Mutating a nanobody against a Sel1 repeat protein

The target is a Sel1 repeat family protein from Arundo donax, possibly a single domain of it: MYNISLCYNFGEGLAHDPVRAKKWLQLAADCGHKKALYECGIKLCAAGDKVKSLTYLELATRRGETAAAHMRDVIIESLSVANAQRALSDADKWKPRALHPRR

The starting binder is a nanobody (VHH): QVQLVETGGGLVQPGGSLRLSCAASGFDFSHRYMGWARQVPGKGLEWVSYIVAKRFARYQDSVKGRFTISRDNAKSTVYLQMNSLKPEDTAVYYCATLNYLISPGDPEISWGQGTQVTVSS

Predicted structure:
């Protein structure tokens, strides 16, 4: 399995290019990097998409991002049962993206 | 080491009630999925209920409205209140938790040793 920390750290090395940094953050999250999943979850909550936010925060929590766990619990308690169940079901179905040799 | 210890099982008449308790140790309890499964004679193992956070709980259809799962994070304990018990609820009840850190896409389940519940006249 490709090193999730390497994916995220490579994106951090491009932090002075905002367009490339955003693409690498999303790639790191798609690869299952726990800090990237957490950051995406925070951004989704700030944008008002609590259902997708919960999915990302649940994934980060499952992967050991302890900082995500409290926010995950706050959001799950604020949603309807149906919306929370949909978000958690999406986390159950989620699979990390395989890295491909390309830019 | 994950340890789960169930108590509260026993013999009860149909229509009766029992409360199962599961004392947990060896992991960070507060944010973990906690649940109950049961081994019904002749039917294999089936999930009964689970809880995430303080109040998000789900139940299999056959126990909805009769069973209530709850947790006390300060005591690291999960409970199953079983009301209106029926003979078909007779089973060994196991406390369980999911560990995603070993396999995030395919979690490992840790089980207690189980407690017998018998519903009979």
């Amino acid at each position: 399995m490709y090193n999730i920390s390497l994916c995220y750290n490579f994106g951090e090395g491009l932090a002075h290019d905002p367009v490339r940094a955003k693409k690498w953050l999303q790639l790191a999250a798609d690869c299952g990097h726990k800090k990237a999943l957490y950051e995406c979850g925070i951004k989704l909550c700030a944008a008002g998409d609590k259902v997708k936010s919960l999915t990302y925060l649940e994934l980060a929590t499952r992967r050991g991002e302890t900082a995500a766990a409290h926010m995950r619990d706050v959001i799950i308690e604020s949603l309807s049962v149906a919306n929370a169940q949909r978000a958690l079901s999406d986390a159950d179905k989620w699979k990390p993206r395989a890295l491909h040799p390309r830019r | 080491q994950v340890q789960l210890v169930e108590t509260g099982g026993g013999l009860v008449q149909p229509g009766g009630s029992l409360r199962l308790s599961c004392a947990a140790s060896g992991f960070d309890f507060s944010h973990r999925y906690m649940g109950w499964a049961r081994q019904v004679p002749g039917k294999g193992l089936e999930w009964v209920s689970y809880i995430v956070a303080k109040r998000f709980a789900r139940y299999q259809d056959s126990v909805k409205g009769r069973f209530t799962i709850s947790r006390d994070n300060a005591k690291s304990t999960v409970y199953l209140q079983m009301n209106s018990l029926k003979p078909e609820d007779t089973a060994v009840y196991y406390c369980a938790t999911l560990n995603y850190l070993i396999s995030p896409g395919d979690p490992e389940i840790s089980w207690g040793q189980g407690t017998q519940v018998t519903v009979s006249s």

Residues are numbered sequentially along each chain, without an antibody numbering scheme. Every statement about binding is drawn from predicted structures, and nothing here has been measured.

The site is largely helical. In the binder's CDR1, His31 lies against target Ala69 and hydrogen bonds to Arg72 and Asp73, while Tyr33 hydrogen bonds to target Glu58 and Arg62. In CDR2, Val52 touches target Ile76, residues 53 to 55 gather around target Glu77, and Phe56 covers a mostly nonpolar patch. In CDR3, Tyr100 rests on target Arg62, and Leu101 and Pro104 on Arg63. Each step mutates the best design so far, called the reference, and is compared with it.

The first step checks His31Leu/Tyr33Phe in silico, and it looks like a large binder downgrade. The variant cannot be placed on the target with confidence. Leucine cannot repeat the histidine's side-chain bond to target Asp73, and phenylalanine lacks the hydroxyl that tyrosine offers Glu58 and Arg62. Either loss could matter, and the pair does not separate them.

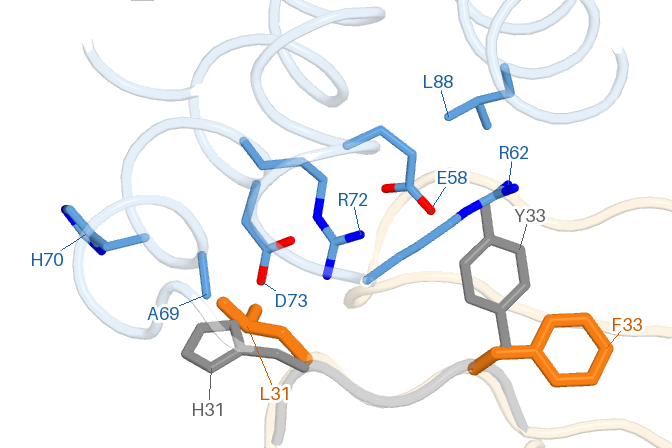
His31Leu/Tyr33Phe overlaid on the earlier pose near target Glu58, Arg62 and Asp73, with old side chains gray, new ones orange and target residues blue. Dashes in these pictures mark polar contacts in a single prediction; some don't hold up in repeat predictions, and the text doesn't count them.

As a variant of the reference, Ser30His/Tyr33Lys/Tyr100Gln is predicted to be a much weaker binder. No reliable pose emerges. Binder Ser30 only grazes target Asp73, but the two tyrosines lie against Glu58 and Arg62. Trading both rings for flexible polar chains may leave too little surface against those long side chains.

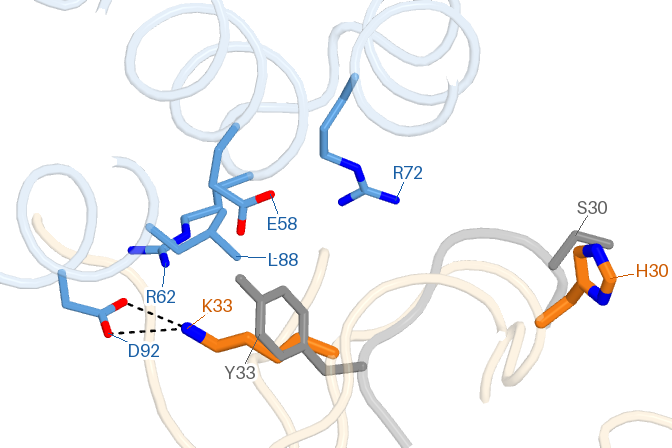
Tyr33Lys and Ser30His with target Glu58, Arg62 and Arg72.

If Ile102Gly/Pro104Phe/Gly105Asn goes ahead, the model expects the reference to be outperformed. Where proline touches only target Arg63, Phe104 also reaches Gly32, Leu37, Leu59, Trp94 and Pro96, and its backbone hydrogen bonds to Arg62. Such a largely nonpolar pocket is a natural home for an aromatic ring. Position 105, previously without steady contact, now lies against target Asp92, its asparagine bonding to the backbone of Asp92 and Trp94. Gly102 merely brushes Arg63. The credit cannot be divided, and all three mutations enter the new reference.

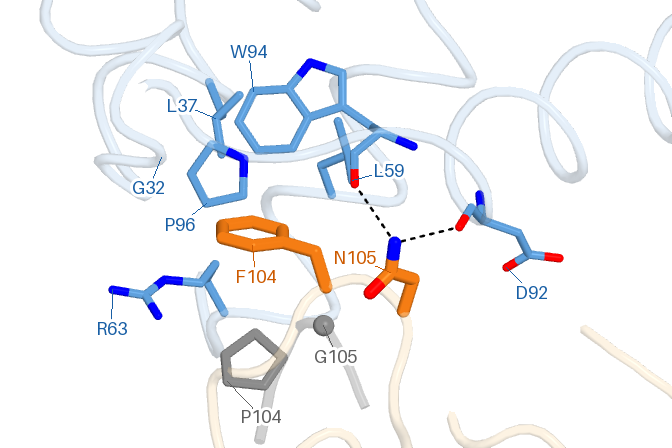
Pro104Phe and Gly105Asn among target Leu37, Leu59, Arg63, Asp92, Trp94 and Pro96.

Introduced into the binder, Tyr33Trp/Phe56Tyr/Tyr100Leu gives a predicted affinity that is badly compromised. The model finds no dependable arrangement. Three aromatic contacts change together: Tyr33 on target Glu58, Tyr100 on Arg62, and Phe56 on Ile76, Val81, Ala84, Gln85 and Leu88. No one mutation can be blamed.

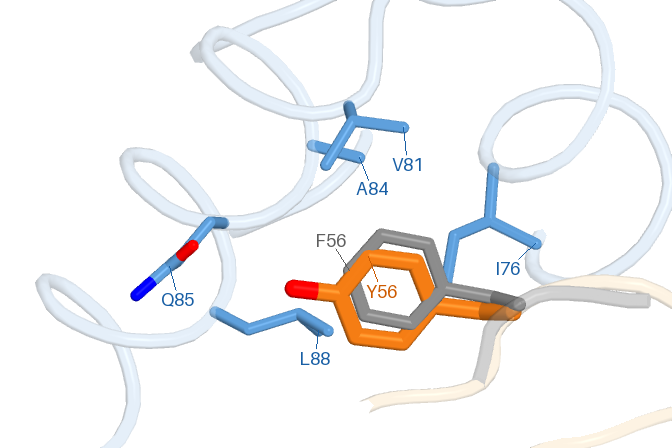
Phe56Tyr overlaid on the earlier pose, with target Ile76, Val81, Ala84, Gln85 and Leu88.

Checked alone in silico, Tyr33Met looks like a steep downgrade. The tyrosine both lies against target Glu58 and hydrogen bonds to it, whereas the methionine variant has no trustworthy pose. This mutation accounts for the loss by itself, though the missing bond need not be the reason. A slender, flexible chain may simply support the neighboring loops less well than an aromatic ring.

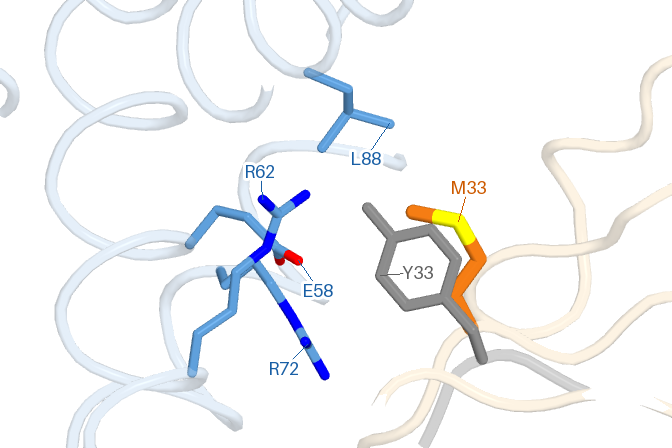
Tyr33Met with target Glu58, Arg62, Arg72 and Leu88.

The Phe104Met/Asn105Leu variant is computed to be a weaker binder than the reference. Its placement is uncertain. Methionine is hydrophobic but lacks the flat face that Phe104 presents to the pocket, and the leucine side chain cannot bond to the backbone of target Asp92 and Trp94. Both shape and polar contact plausibly suffer.

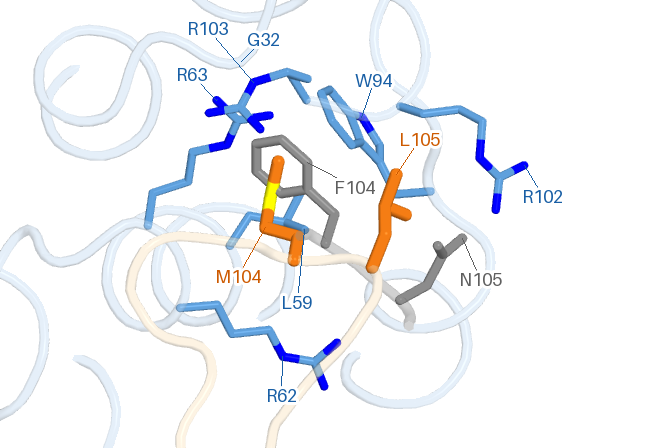
Phe104Met/Asn105Leu with target Gly32, Leu59, Arg62, Arg63 and Trp94.

With Tyr100His/Phe104Tyr, the reference is expected to remain by far the better binder. The variant does not settle convincingly on the target. Histidine offers target Arg62 a smaller ring, and tyrosine brings a hydroxyl to the pocket around Leu37, Leu59 and Trp94. Burying a hydroxyl without a partner is costly, which is one possible explanation.

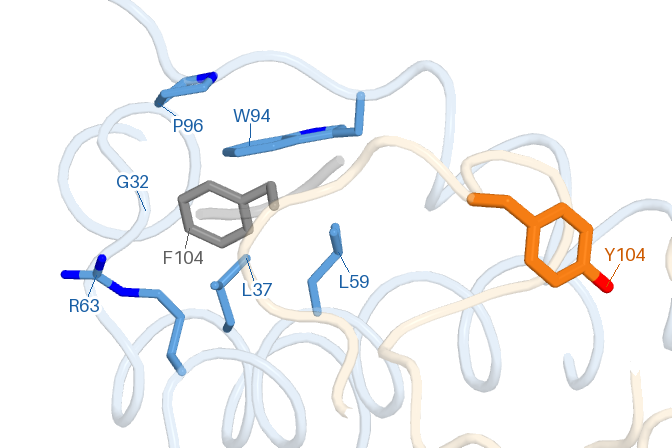
Phe104Tyr overlaid on the earlier pose, with target Leu37, Leu59, Trp94 and Pro96.

Introducing Ser103Thr gives a modelled affinity that is reduced. Binder Ser103 has no steady target contact, yet the variant loses a well-defined pose, so contacts do not explain this. Threonine branches next to the backbone and may restrict the bend that positions Phe104.

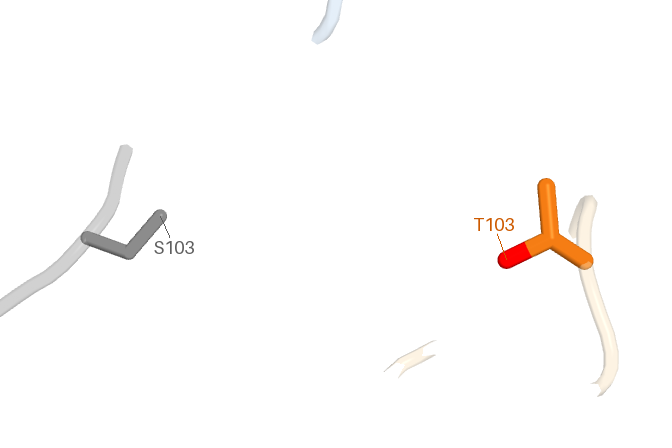
Ser103Thr overlaid on the earlier pose, with no target residue near enough to draw.

Tested in silico, Val52Ile/Ser103Gly looks like a binder upgrade. Isoleucine keeps valine's contact with target Ile76 and brings an extra carbon to that hydrophobic surface. Gly103 only skims target Arg62 and Arg63, but its neighbor Gly102 gains a backbone-to-backbone hydrogen bond with Arg62, suggesting that a more pliable loop can lie closer. Binder Arg55 also gains packing against Glu77, while Phe56 loses touch with Gln85 and Phe104 with Leu37. The two mutations are carried forward together.

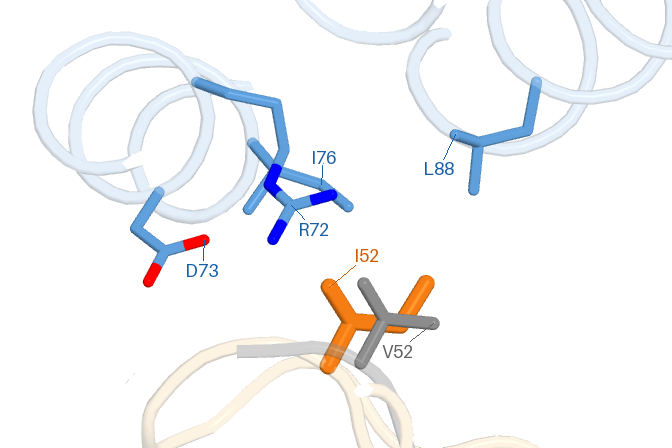
Val52Ile with target Arg72, Asp73, Ile76 and Leu88.

As a variant of this reference, Ile52Trp is predicted to bind far more weakly. The isoleucine contact with target Ile76 gives way to a complex with no clear pose. Since valine and isoleucine both fit, the likely problem is size: the space beside this helix seems too tight for an indole.

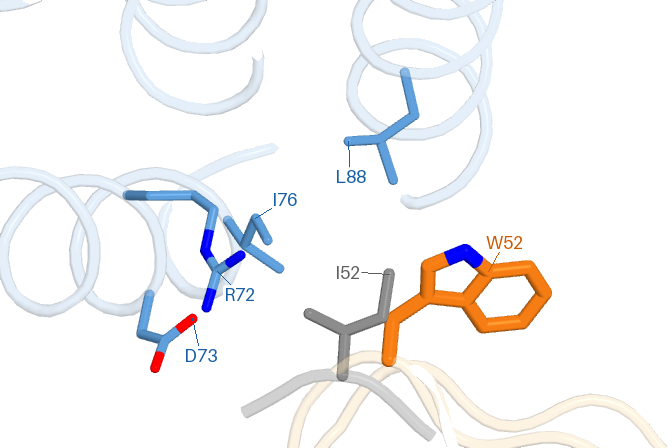
Ile52Trp with target Arg72, Asp73, Ile76 and Leu88.

If Ser30Pro/Tyr100Ala goes ahead, the model leaves the reference well in front. The variant's position is unresolved. Binder Ser30 has only a glancing contact with target Asp73, but proline could distort CDR1, and alanine removes the ring that lies on Arg62. Either could be responsible.

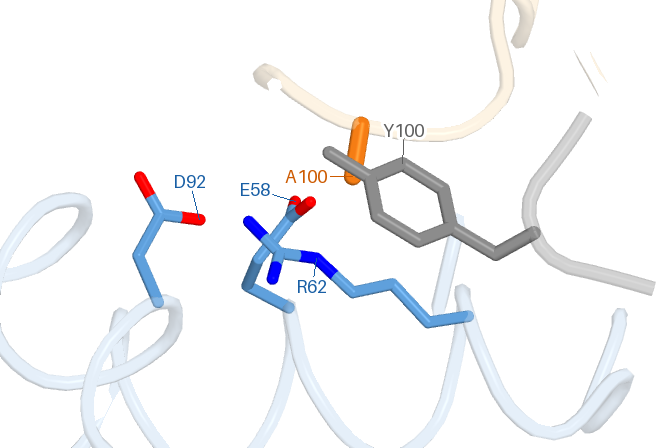
Tyr100Ala overlaid on the earlier pose, with target Glu58, Arg62 and Asp92.

Introduced together, Tyr33Pro/Phe56Tyr/Phe104Tyr gives a predicted affinity that is sharply lower. No credible pose is found. Proline removes the ring beside target Glu58 and constrains the backbone, while hydroxyls arrive at both the Ile76 and Leu88 patch and the Trp94 pocket. All three binding loops change, so the cause stays open.

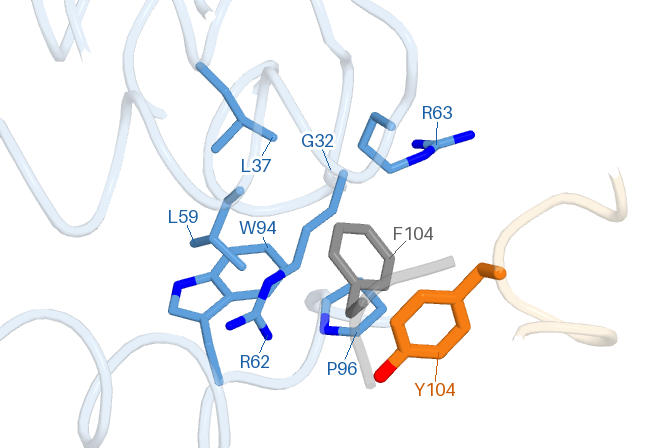
Phe104Tyr overlaid on the earlier pose, with target Leu59, Arg62, Arg63, Trp94 and Pro96.

Checked in silico, Leu98Lys looks like an improvement. Neither leucine nor lysine at this CDR3 position touches the target steadily, so the contacts offer no explanation. An effect on the loop's shape or the binder's charge is conceivable. Lys98 joins the reference.

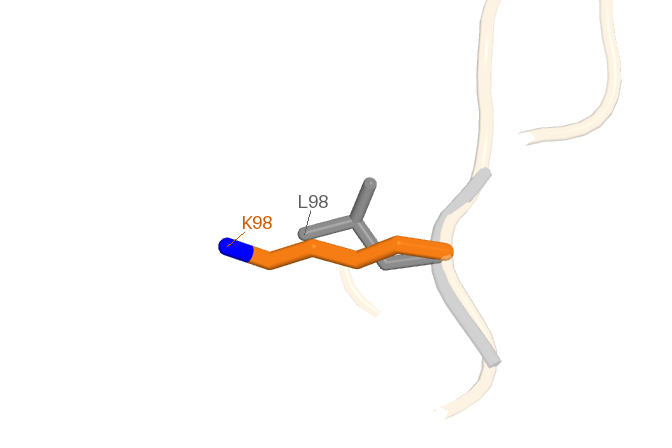
Leu98Lys, with no target residue near enough to draw.

The Ile52Ala/Ala53Gly/Phe56Tyr variant is modelled as a much weaker binder. Here a pose survives and shows what changes. Ala52 only brushes target Ile76, and Gly53 barely reaches Asp73 and Glu77, where the larger residues make firm contact. Tyr56 keeps the phenylalanine's contacts and adds Gln85, including a hydrogen bond to its backbone. Elsewhere, binder Tyr33 gains contact with target Arg72 and binder Arg58 loses Val81. The new bond apparently cannot make up for the thinner packing, though the tyrosine's own effect is unknown.

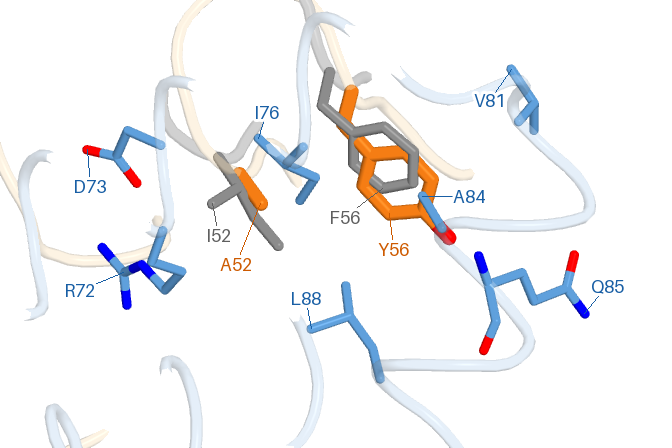
Phe56Tyr and Ile52Ala with target Ile76, Val81, Ala84, Gln85 and Leu88.

With Ile52Glu/Tyr100Pro, the reference is expected to stay much the better binder. The model cannot dock the variant reliably. Glutamate puts a negative charge against hydrophobic target Ile76, near acidic Asp73 and Glu77. Proline takes the ring away from Arg62 and stiffens CDR3. Both are plausible liabilities.

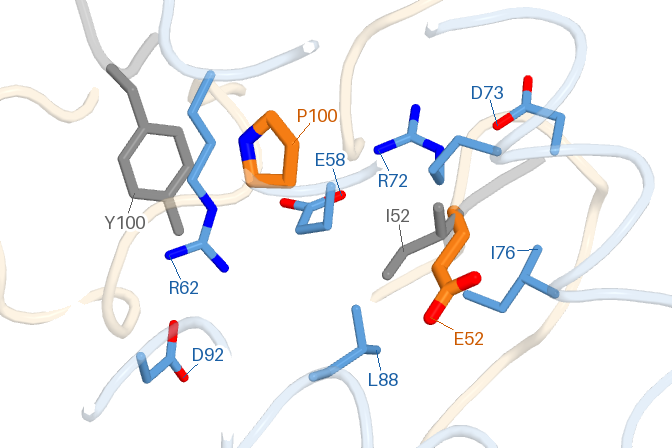
Ile52Glu/Tyr100Pro overlaid on the earlier pose, with target Arg62, Asp73 and Ile76.

Introduced into the binder, Tyr33Trp/Arg58Gln gives a computed affinity that is improved. Trp33 gives up the bond to target Glu58 and has no steady target contact. Binder Gln58 keeps the arginine's hydrogen bond to target Gln85 but no longer lies against Val81 or Gln85. These thinner contacts do not explain the gain. They do show that the Glu58 bond is dispensable in this background, and hint that aromatic bulk at position 33 supports the binder itself. Tyr33Trp appeared earlier in a losing combination, a reminder that a group's result is no verdict on each member. Both mutations are kept.

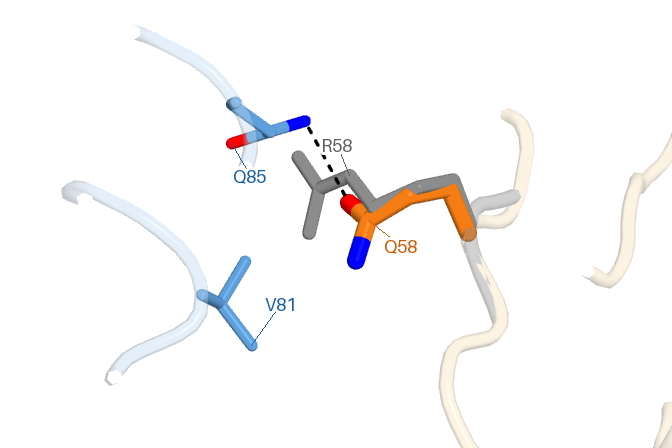
Arg58Gln with target Val81 and Gln85.

Checked in silico, Phe104Leu looks like a binder downgrade. Phenylalanine touches target Gly32, Leu59, Arg63, Trp94 and Pro96, whereas leucine holds no steady contact. The backbone bonds from binder positions 104 and 102 to target Arg62 vanish as well. Hydrophobicity alone seems insufficient, and the ring probably helps hold the surrounding loop against the target.

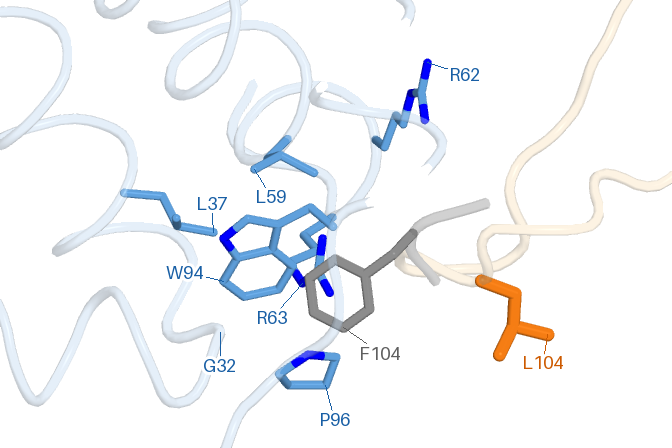
Phe104Leu with target Gly32, Leu59, Arg62, Arg63, Trp94 and Pro96.

The best design overall carries Tyr33Trp/Val52Ile/Arg58Gln/Leu98Lys/Ile102Gly/Ser103Gly/Pro104Phe/Gly105Asn. It is predicted to bind far better than the start, with a confidently modelled interface: QVQLVETGGGLVQPGGSLRLSCAASGFDFSHRWMGWARQVPGKGLEWVSYIIAKRFAQYQDSVKGRFTISRDNAKSTVYLQMNSLKPEDTAVYYCATKNYLGGFNDPEISWGQGTQVTVSS

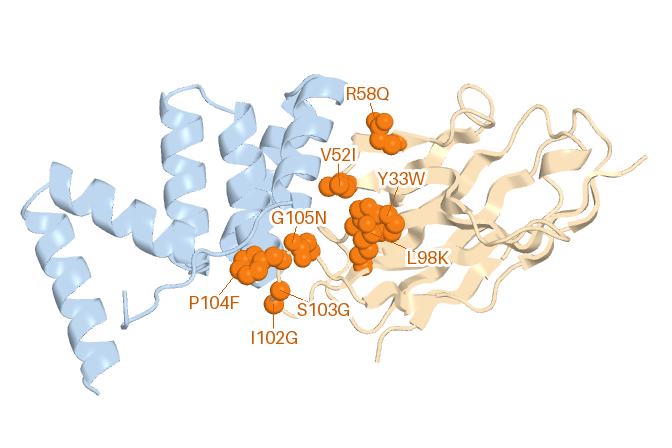
The final complex, with the target pale blue, the binder pale orange and side chains that differ from the start as orange spheres.

In CDR3, the predictions favor phenylalanine at binder position 104, filling the pocket of target Gly32, Leu59, Arg63, Trp94 and Pro96. Leucine falls short there, as do combinations containing methionine or tyrosine. The favored loop has glycines at 102 and 103, with backbone bonds to target Arg62 and Arg63, and Asn105 bonding to the backbone of Asp92 and Trp94. Tyr100 stays on Arg62, and every replacement fares badly, although none is tested alone.

In CDR2, they favor a medium, branched hydrophobic residue at 52 against target Ile76, Ala53 against Asp73 and Glu77, and Phe56 over Ile76, Ala84 and Leu88. Polar contacts complete the surface: binder Lys54 and Arg55 hold target Glu77, the arginine through a salt bridge, Gln58 bonds to Gln85, and His31 in CDR1 bonds to Arg72 and Asp73. Lys98 and Trp33 belong to the best design without steadily touching the target. The predictions argue against tryptophan at 52, methionine at 33 and threonine at 103, and more tentatively against shrinking positions 52 and 53 or placing an acid at 52.